# Fitting a minibinder to the response regulator VraR

Target, response regulator protein VraR from Actinomycetes (possibly a single domain): MRTVHSGTAVVAASATRELFEHFGAAGSGRETPAEFATLTDREREIFHHAARGLSNTEIARAEFLSEATVKTHISRTLGKLGLRDRVQLVVYAYENGLVA

Starting design, a minibinder of 72 residues: SPPTDRQLARLGVDLAIYIAPNYERSGIAPPRLLELFRILLAAYERFGFEADPDDVRSLREAIARLERRVAQ

Modelled complex:
Amino acid sequence: MRTVHSGTAVVAASATRELFEHFGAAGSGRETPAEFATLTDREREIFHHAARGLSNTEIARAEFLSEATVKTHISRTLGKLGLRDRVQLVVYAYENGLVA
Amino acid sequence: SPPTDRQLARLGVDLAIYIAPNYERSGIAPPRLLELFRILLAAYERFGFEADPDDVRSLREAIARLERRVAQ
């Protein structure tokens, strides 16, 4: 049996790129929103990891933090940006050119 | 470095959840959107991405609505 699971990742990544096209281009030339400047350096680092699709566990490992601490940073970041959840954080990052 | 395919899949699941309650606003034709949502739901299940159960339910409900629409 072929490895169906590796095909799942490739196909899902392609589907994701198509969805991003419908939200507009990643934001070459966009101005950074004023509320983004209120993030601390740590919050910005956590934001960029989340926007790149890292799980809380992956962020915790990358930053040498506990998952609980990562959740706290994400929660504070959401509050400062006026966002309700991680999904809105990802959309916000894409719409404002803050992904990569 | 660019995101991996798995990281992109996670982002796609997040976007699908965001779109699902108001999928008509996506601008994507229903047959294509249905296919994209099915792909991303399968990735969610395969990789065990963390998500709010209410959000996943909403995505499944959007898929069911799209299935009925496409079948007409």
């Amino acid at each position: 049996m072929r490895t169906v699971h590796s095909g799942t990742a490739v196909v899902a990544a392609s589907a994701t790129r198509e969805l991003f096209e419908h939200f507009g281009a990643a934001g070459s030339g966009r101005e950074t929103p004023a509320e983004f400047a209120t993030l601390t350096d740590r919050e910005r680092e956590i934001f960029h990891h989340a926007a790149r699709g890292l799980s809380n566990t992956e962020i915790a490992r990358a930053e040498f933090l506990s998952e609980a601490t990562v959740k706290t940073h994400i929660s504070r970041t959401l509050g400062k940006l006026g966002l309700r959840d991680r999904v809105q954080l990802v959309v916000y990052a894409y719409e404002n050119g803050l992904v990569a | 470095s660019p995101p991996t395919d798995r990281q992109l899949a996670r982002l796609g699941v997040d976007l699908a959840i965001y779109i699902a309650p108001n999928y008509e606003r996506s601008g994507i034709a229903p047959p294509r959107l249905l296919e994209l949502f099915r792909i991303l739901l399968a990735a969610y299940e395969r990789f065990g991405f963390e998500a709010d159960p209410d959000d996943v339910r909403s995505l499944r409900e959007a898929i069911a609505r799209l299935e009925r629409r496409v079948a007409q």

The site is mostly helical. The binder's first helix crosses a hydrophobic patch formed by target L19, F20, F23, V87 and V90, bordered by target R52, R86 and the G53–S55 loop. Its second helix lies along the target stretch from H5 to L19.

All structures and changes in binding here come from computation, not experiment. Each candidate is made from the running best, initially the starting design, and compared with it.

## The hydrophobic patch and its surroundings

Binder L11 rests against target F20, R52, G53 and V90. What does L11A do?

Prediction: The substitution is predicted to be neutral and is not kept. Alanine retains only the F20 contact, and elsewhere binder R46 loses its hydrogen bond to target H5. The full leucine side chain appears dispensable in this design.

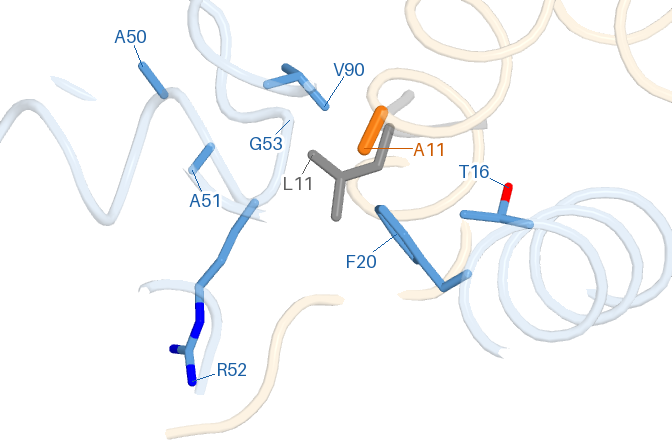
L11A near target F20, R52, G53 and V90, with the old side chain gray, the new one orange and target residues blue. These views use one predicted model apiece and draw its polar contacts as dashes; the text counts only contacts that most of the models share.

How does I17M + I19L + R46E fare? Binder I17 has no steady target contact, I19 touches target L19 and F23, and R46 lies against target H5 and T8, hydrogen bonding to H5.

Prediction: Modelled affinity stays about level, so the running best stands. M17 also finds no steady partner, the new leucine keeps only F23, and E46 leaves H5 to hydrogen bond with T8. The individual effects may be small or may cancel.

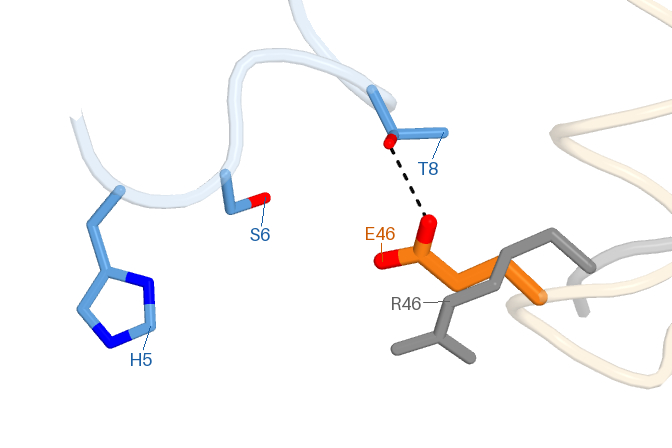
R46E beside target H5, S6 and T8.

Binder P3, in the opening loop, only grazes target R52. What comes of P3W?

Prediction: The candidate is about as likely to bind, by the model, and is set aside. Tryptophan makes no steady contact. Binder S1 and L11 lose their interactions with target R52, while binder R10 is no longer near the like charge of target R86, possibly offsetting those losses.

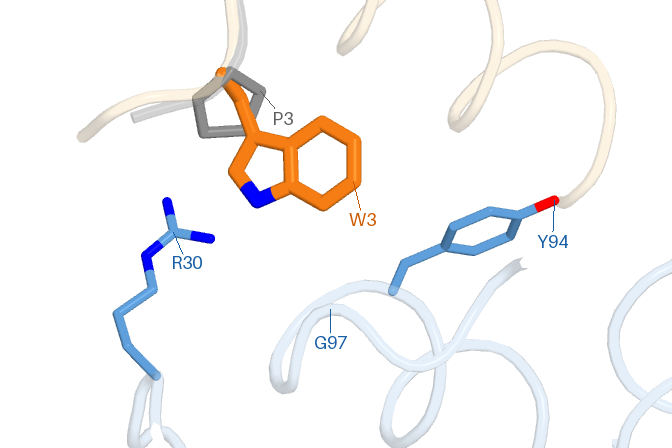
P3W, with the old binder laid onto the new pose, and target R30, Y94 and G97.

What about P3Y + G12N + A43Y? Binder P3 skims target R52, G12 makes a backbone hydrogen bond to target T16, and A43 lightly brushes target T8 and A12.

Prediction: The combination is predicted to be strongly deleterious and is dropped. The binder cannot be placed with confidence, so no new contacts can be read. Enlarging small residues that face a target helix could hold the proteins apart, but no single substitution can be blamed.

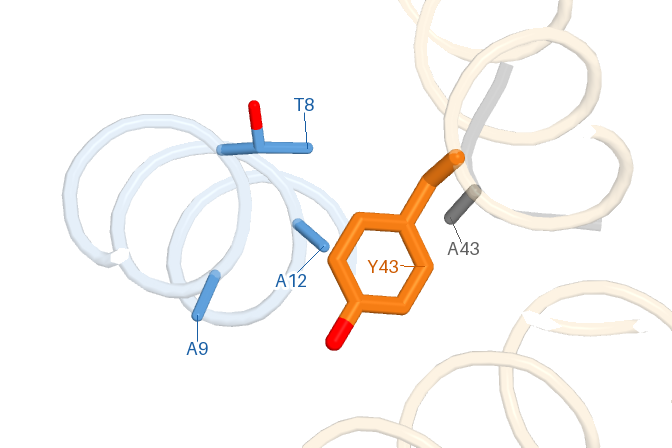
A43Y with target T8, A9 and A12.

And A9I + G12N + R46T? Binder A9 makes faint contact with target A12 and T16, G12 bonds to T16 through its backbone, and R46 engages target H5 and T8.

Prediction: Computed affinity falls sharply, and the candidate is discarded. Again there is no reliable bound structure. Since this candidate and the previous one share G12N, position 12 may lack room for a side chain, although that substitution is not isolated.

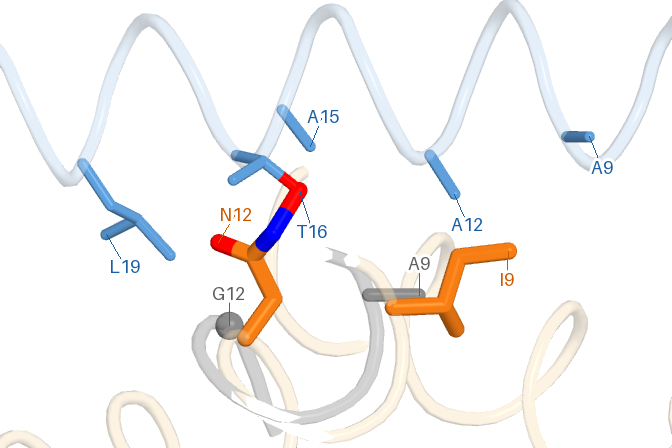
G12N and A9I with target A12, A15, T16 and L19.

## The rim of the site

Binder Q7, in the first helix, leans on target L54. Does Q7E make a difference?

Prediction: Expected binding is essentially unchanged, and Q7 stays. Glutamate trades the L54 contact for a salt bridge with target R52. Binder L8 also reaches target R17, while binder R46 loses its bond to target H5. A salt bridge at the rim competes with water, which may explain the lack of gain.

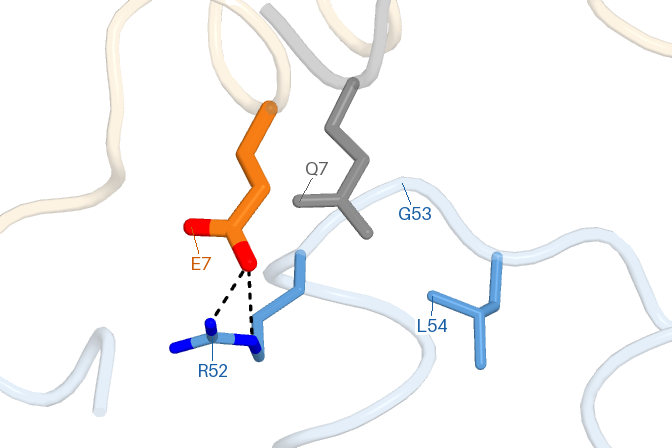
Q7E next to target R52, G53 and L54.

Binder L8 touches target A13 and makes a backbone hydrogen bond to target T16. What happens with L8W?

Prediction: The model rates it neutral, so it is not adopted. Tryptophan keeps the bond and spreads across target A13, T16, R17 and F20. The contacts do not explain why this broader coverage brings no benefit.

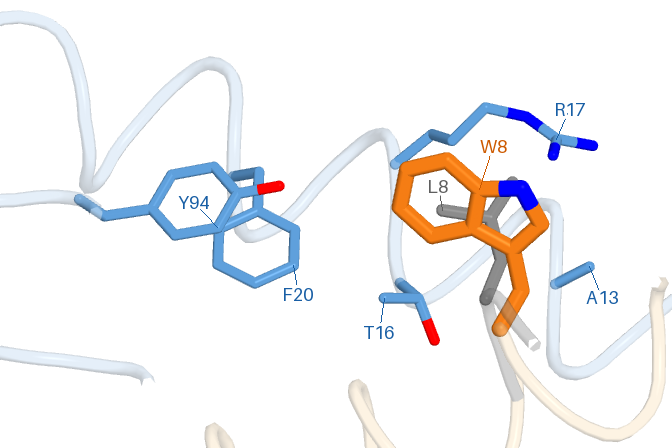
L8W with target A13, T16, R17 and F20.

Binder S26, in the loop between the first two helices, just reaches target H22. How does S26H compare?

Prediction: It is predicted to bind about equally well, leaving the running best in place. Histidine settles against target F23. Binder L15, Y18 and I19 already contact that ring, so another neighbour may add little.

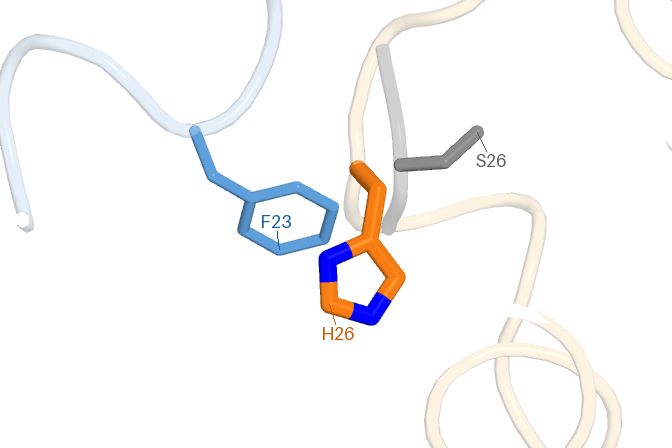
S26H beside target F23.

## Between target F20, the G53 loop and R86

Binder D14 sits in the first helix against target V87. What is the effect of D14M?

Prediction: D14M is predicted to improve binding and becomes part of the running best. Methionine reaches target R86, V87 and V90, and a flexible nonpolar chain probably suits those valines better than a carboxylate does. Binder R10 may contribute too: no longer close to R86, it gains a hydrogen bond to the backbone of target G53 and a salt bridge with target E58. The bond from binder R46 to target H5 is lost.

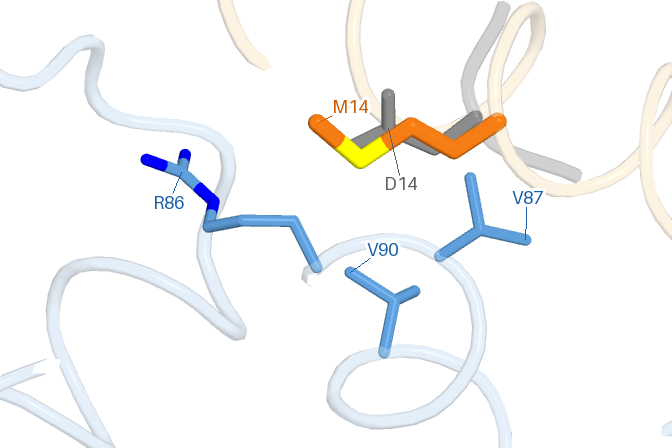
D14M with target R86, V87 and V90.

With M14 in place, binder L11 contacts target F20, A51, R52, G53 and V90. What does L11A do in this setting?

Prediction: This time it is predicted to impair binding, and it is rejected. Alanine only skims those residues, and binder G12 loses its backbone bond to target T16, though binder P3, Q7 and L8 gain contacts. A methyl group seems too small here, suggesting that a substitution's cost depends on its neighbours.

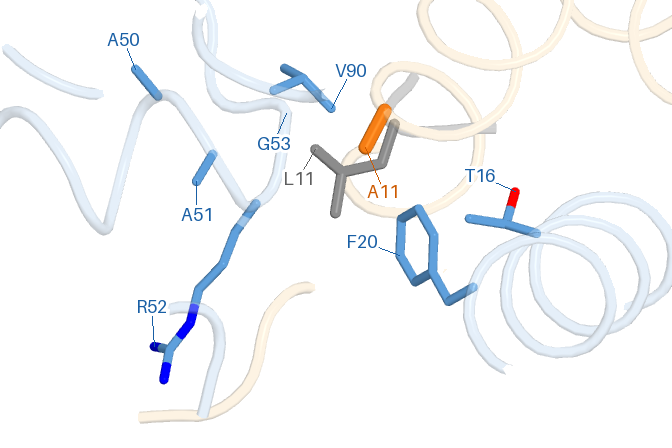
L11A among target T16, F20, A51, R52, G53 and V90.

What if the same leucine, lying among target F20, G53 and V90, is changed by L11Y?

Prediction: The model finds this candidate less likely to bind, so it is not kept. Tyrosine holds target F20, A51 and R52 and reaches V99, but gives up G53 and V90. Binder Q7 also leaves target L54. The ring may be too long to sit where leucine does.

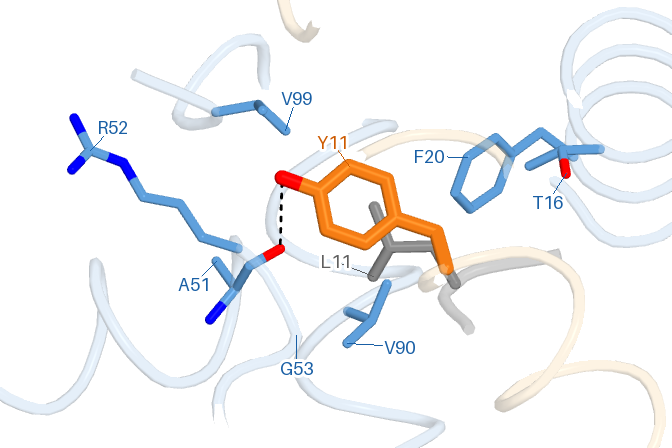
L11Y with target F20, A51, R52, V90 and V99.

Binder R10 bonds to the backbone of target G53, touches target S55 and pairs with target E58. How does the charge reversal R10E fare?

Prediction: Modelled affinity falls, and arginine stays. Glutamate loses these interactions and merely brushes G53, while binder Q7 loses target L54. It cannot donate a hydrogen bond as arginine does, and E58 probably repels it.

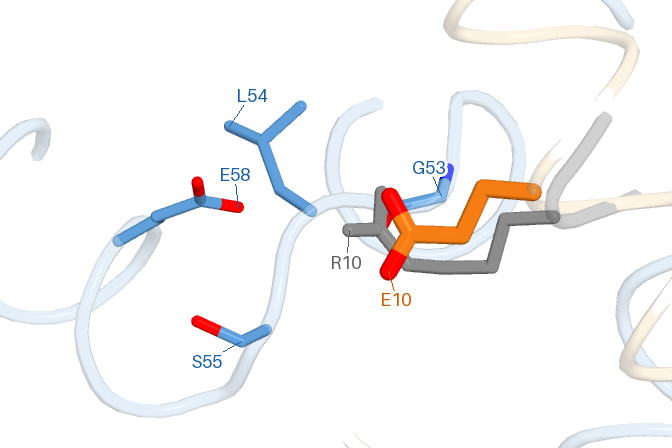
R10E near target G53, L54, S55 and E58.

R10M puts an uncharged chain in place of that arginine, beside target G53, S55 and E58. What follows?

Prediction: This too is predicted to be deleterious and is passed over. Methionine makes only glancing contact with target G53 and R86. Since both an acidic and a nonpolar replacement fall short, arginine's polar interactions are probably what matter.

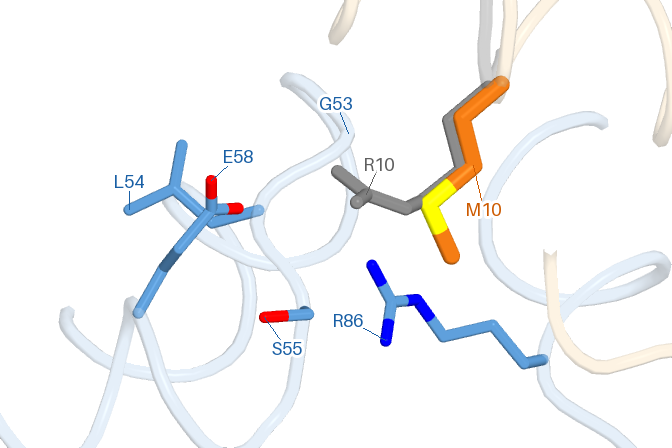
R10M near target G53, S55, E58 and R86.

Binder L11 still spans target F20, A51, R52, G53 and V90. What does L11T bring?

Prediction: Computed affinity rises, and the running best now carries L11T + D14M. Threonine keeps F20 and V90. Nearby, binder D5 gains a salt bridge with target R17, and binder L8 meets target T16 and R17. A compact, branched side chain may let the helix settle while filling space that alanine leaves empty.

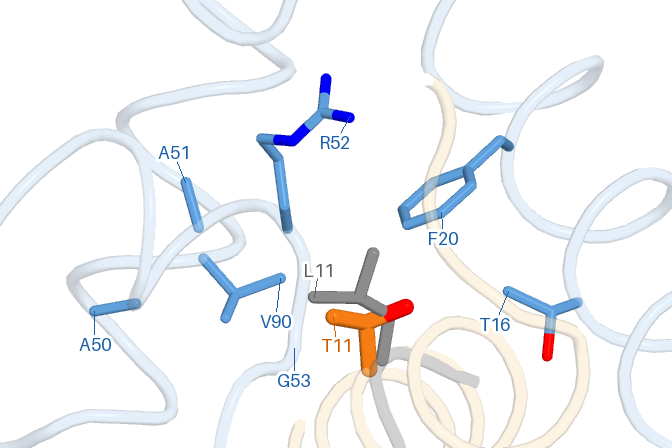
L11T with target T16, F20, R52 and V90.

## Target V87, F23 and the N-terminal helix

What is the result of A9M + M14W + I19Y? Binder A9 now touches target A12, M14 covers target R86, V87 and V90, and I19 meets target L19 and F23.

Prediction: The candidate is predicted to bind far worse and is dropped. M9 and W14 keep the same partners, while Y19 retains F23 and exchanges target L19 for a hydrogen bond to target E95. Binder S26 gains F23, and binder I39 loses target A15. Three larger side chains may strain the fit, but the contacts hardly explain so large a decline.

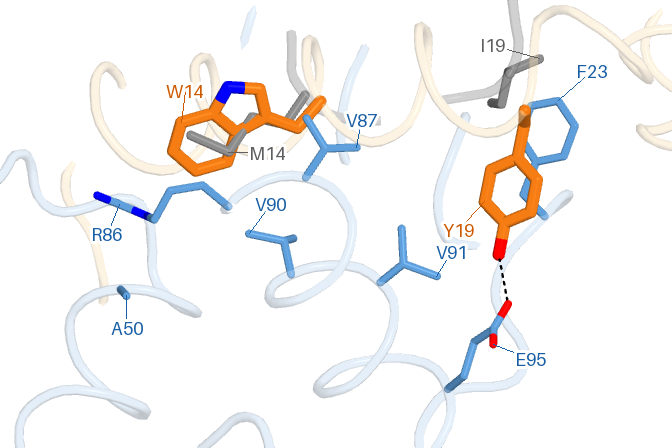
M14W and I19Y with target F23, R86, V87, V90 and E95.

Binder R46, in the second helix, now rests on target T8. What does R46E do alone?

Prediction: It is predicted to impair binding severely, so R46 remains. Glutamate still touches T8 and adds a hydrogen bond to it, while binder Q7 loses target G53. These modest shifts leave the result unexplained. The earlier neutral combination included R46E, so its cost appears to depend on the rest of the sequence.

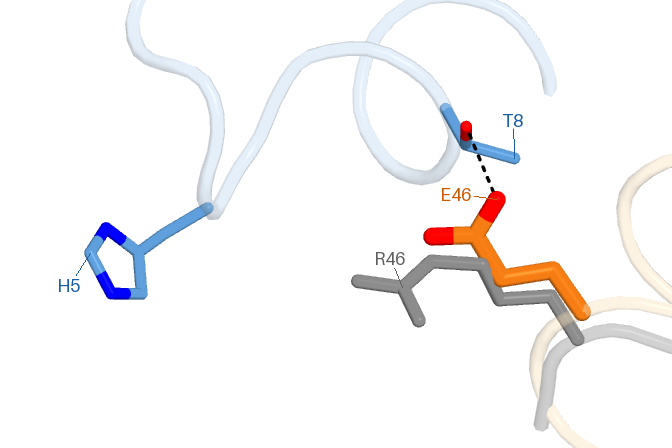
R46E with target H5 and T8.

Binder I17 has only marginal contact with target V87. How does I17M fare by itself?

Prediction: Binding becomes less likely, by the model, and isoleucine is retained. Methionine has no steady target partner, and binder M14 loses target R86. Isoleucine may help position M14, one helical turn away, although the earlier combination containing I17M shows no net cost.

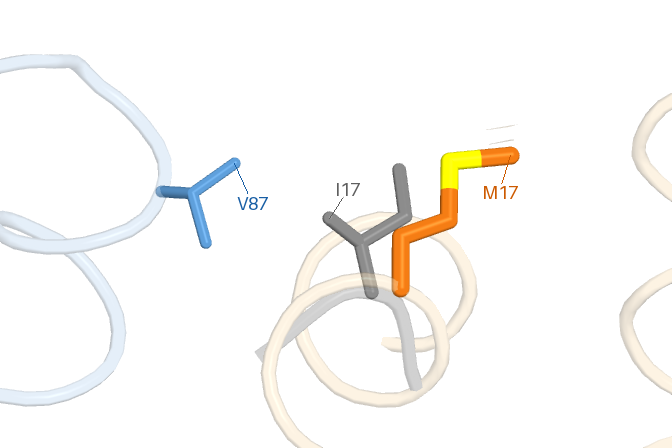
I17M and target V87.

What about S1E + M14A + I39Y? Binder S1 makes a backbone hydrogen bond to target R52, M14 lies across target R86, V87 and V90, and I39 fits against target V11, A12 and A15.

Prediction: Expected affinity falls, and the running best is unchanged. E1 preserves the backbone bond, but A14 loses R86 and Y39 loses A12. Either reduced reach at position 14 or an awkward ring at 39 could be responsible, and the added charge cannot be excluded.

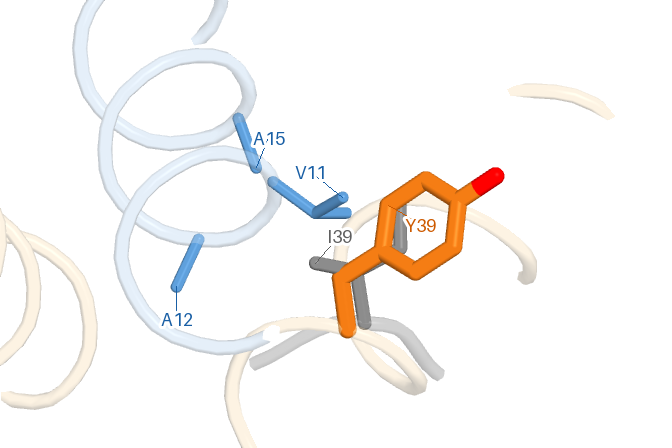
I39Y against target V11, A12 and A15.

How does I19L + L40M + F47W compare? Binder I19 contacts target L19 and F23, L40 contacts target A12 and A15, and F47 lies on target T8 and A9.

Prediction: The combination is predicted to be beneficial and joins the running best. The new leucine only grazes its partners, M40 keeps A12 and exchanges A15 for target L19, and W47 adds A12. Binder D5 loses its salt bridge with target R17. Better nonpolar coverage of the target's N-terminal helix is a plausible cause, but the credit belongs to the set.

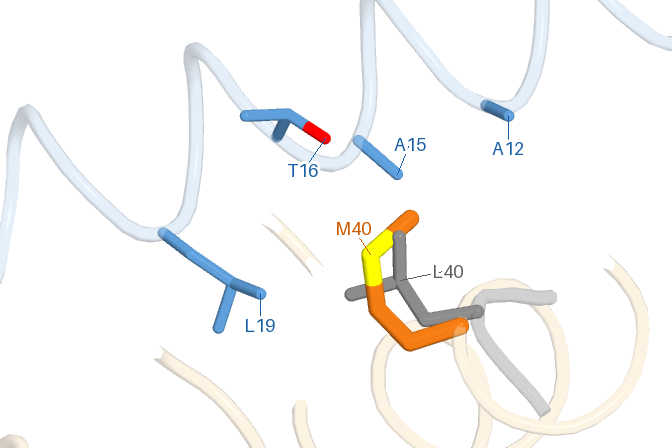
L40M with target A12, A15, T16 and L19.

## The whole interface

The best design overall carries L11T + D14M + I19L + L40M + F47W. It is predicted to bind far better than the starting design, and its interface is modelled with confidence.

Final sequence: SPPTDRQLARTGVMLAIYLAPNYERSGIAPPRLLELFRIMLAAYERWGFEADPDDVRSLREAIARLERRVAQ

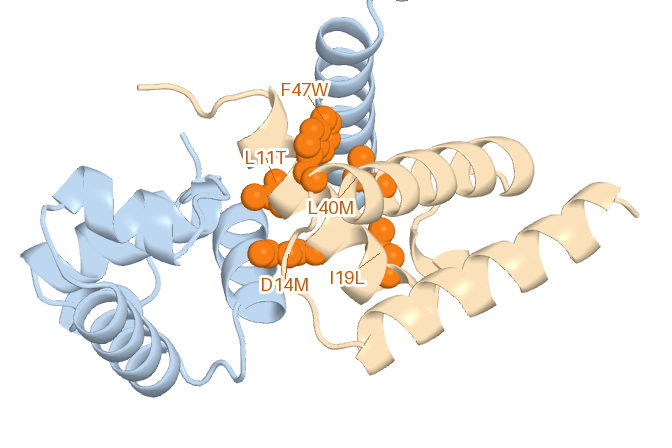
The final complex, with the target pale blue, the binder pale orange and side chains that differ from the start as orange spheres.

What does this target want from a binder?

In the binder's first helix, the predictions favor arginine at 10 to engage target G53 and E58, compact threonine at 11 against target F20 and V90, and flexible, nonpolar methionine at 14 across target R86, V87 and V90. Single substitutions support each preference. Binder L15 and Y18 cover more of the hydrophobic patch, though neither is varied.

In the second helix, the favored design lays nonpolar L36, I39, M40 and W47 along the target stretch from T8 to L19, with M40 and W47 supported only in combination with I19L. Polar contacts flank this strip: binder R32 pairs with target E18, and binder R46 hydrogen bonds to target H5.

Once M14 is present, the predictions argue against alanine or tyrosine at binder position 11 and glutamate or methionine at 10. With T11 as well, they disfavor methionine at 17 and especially glutamate at 46. Keeping glycine at 12 looks prudent, on evidence from combinations alone. Added bulk or a new salt bridge at the rim brings no predicted gain in these candidates, so fit around the central patch deserves attention first.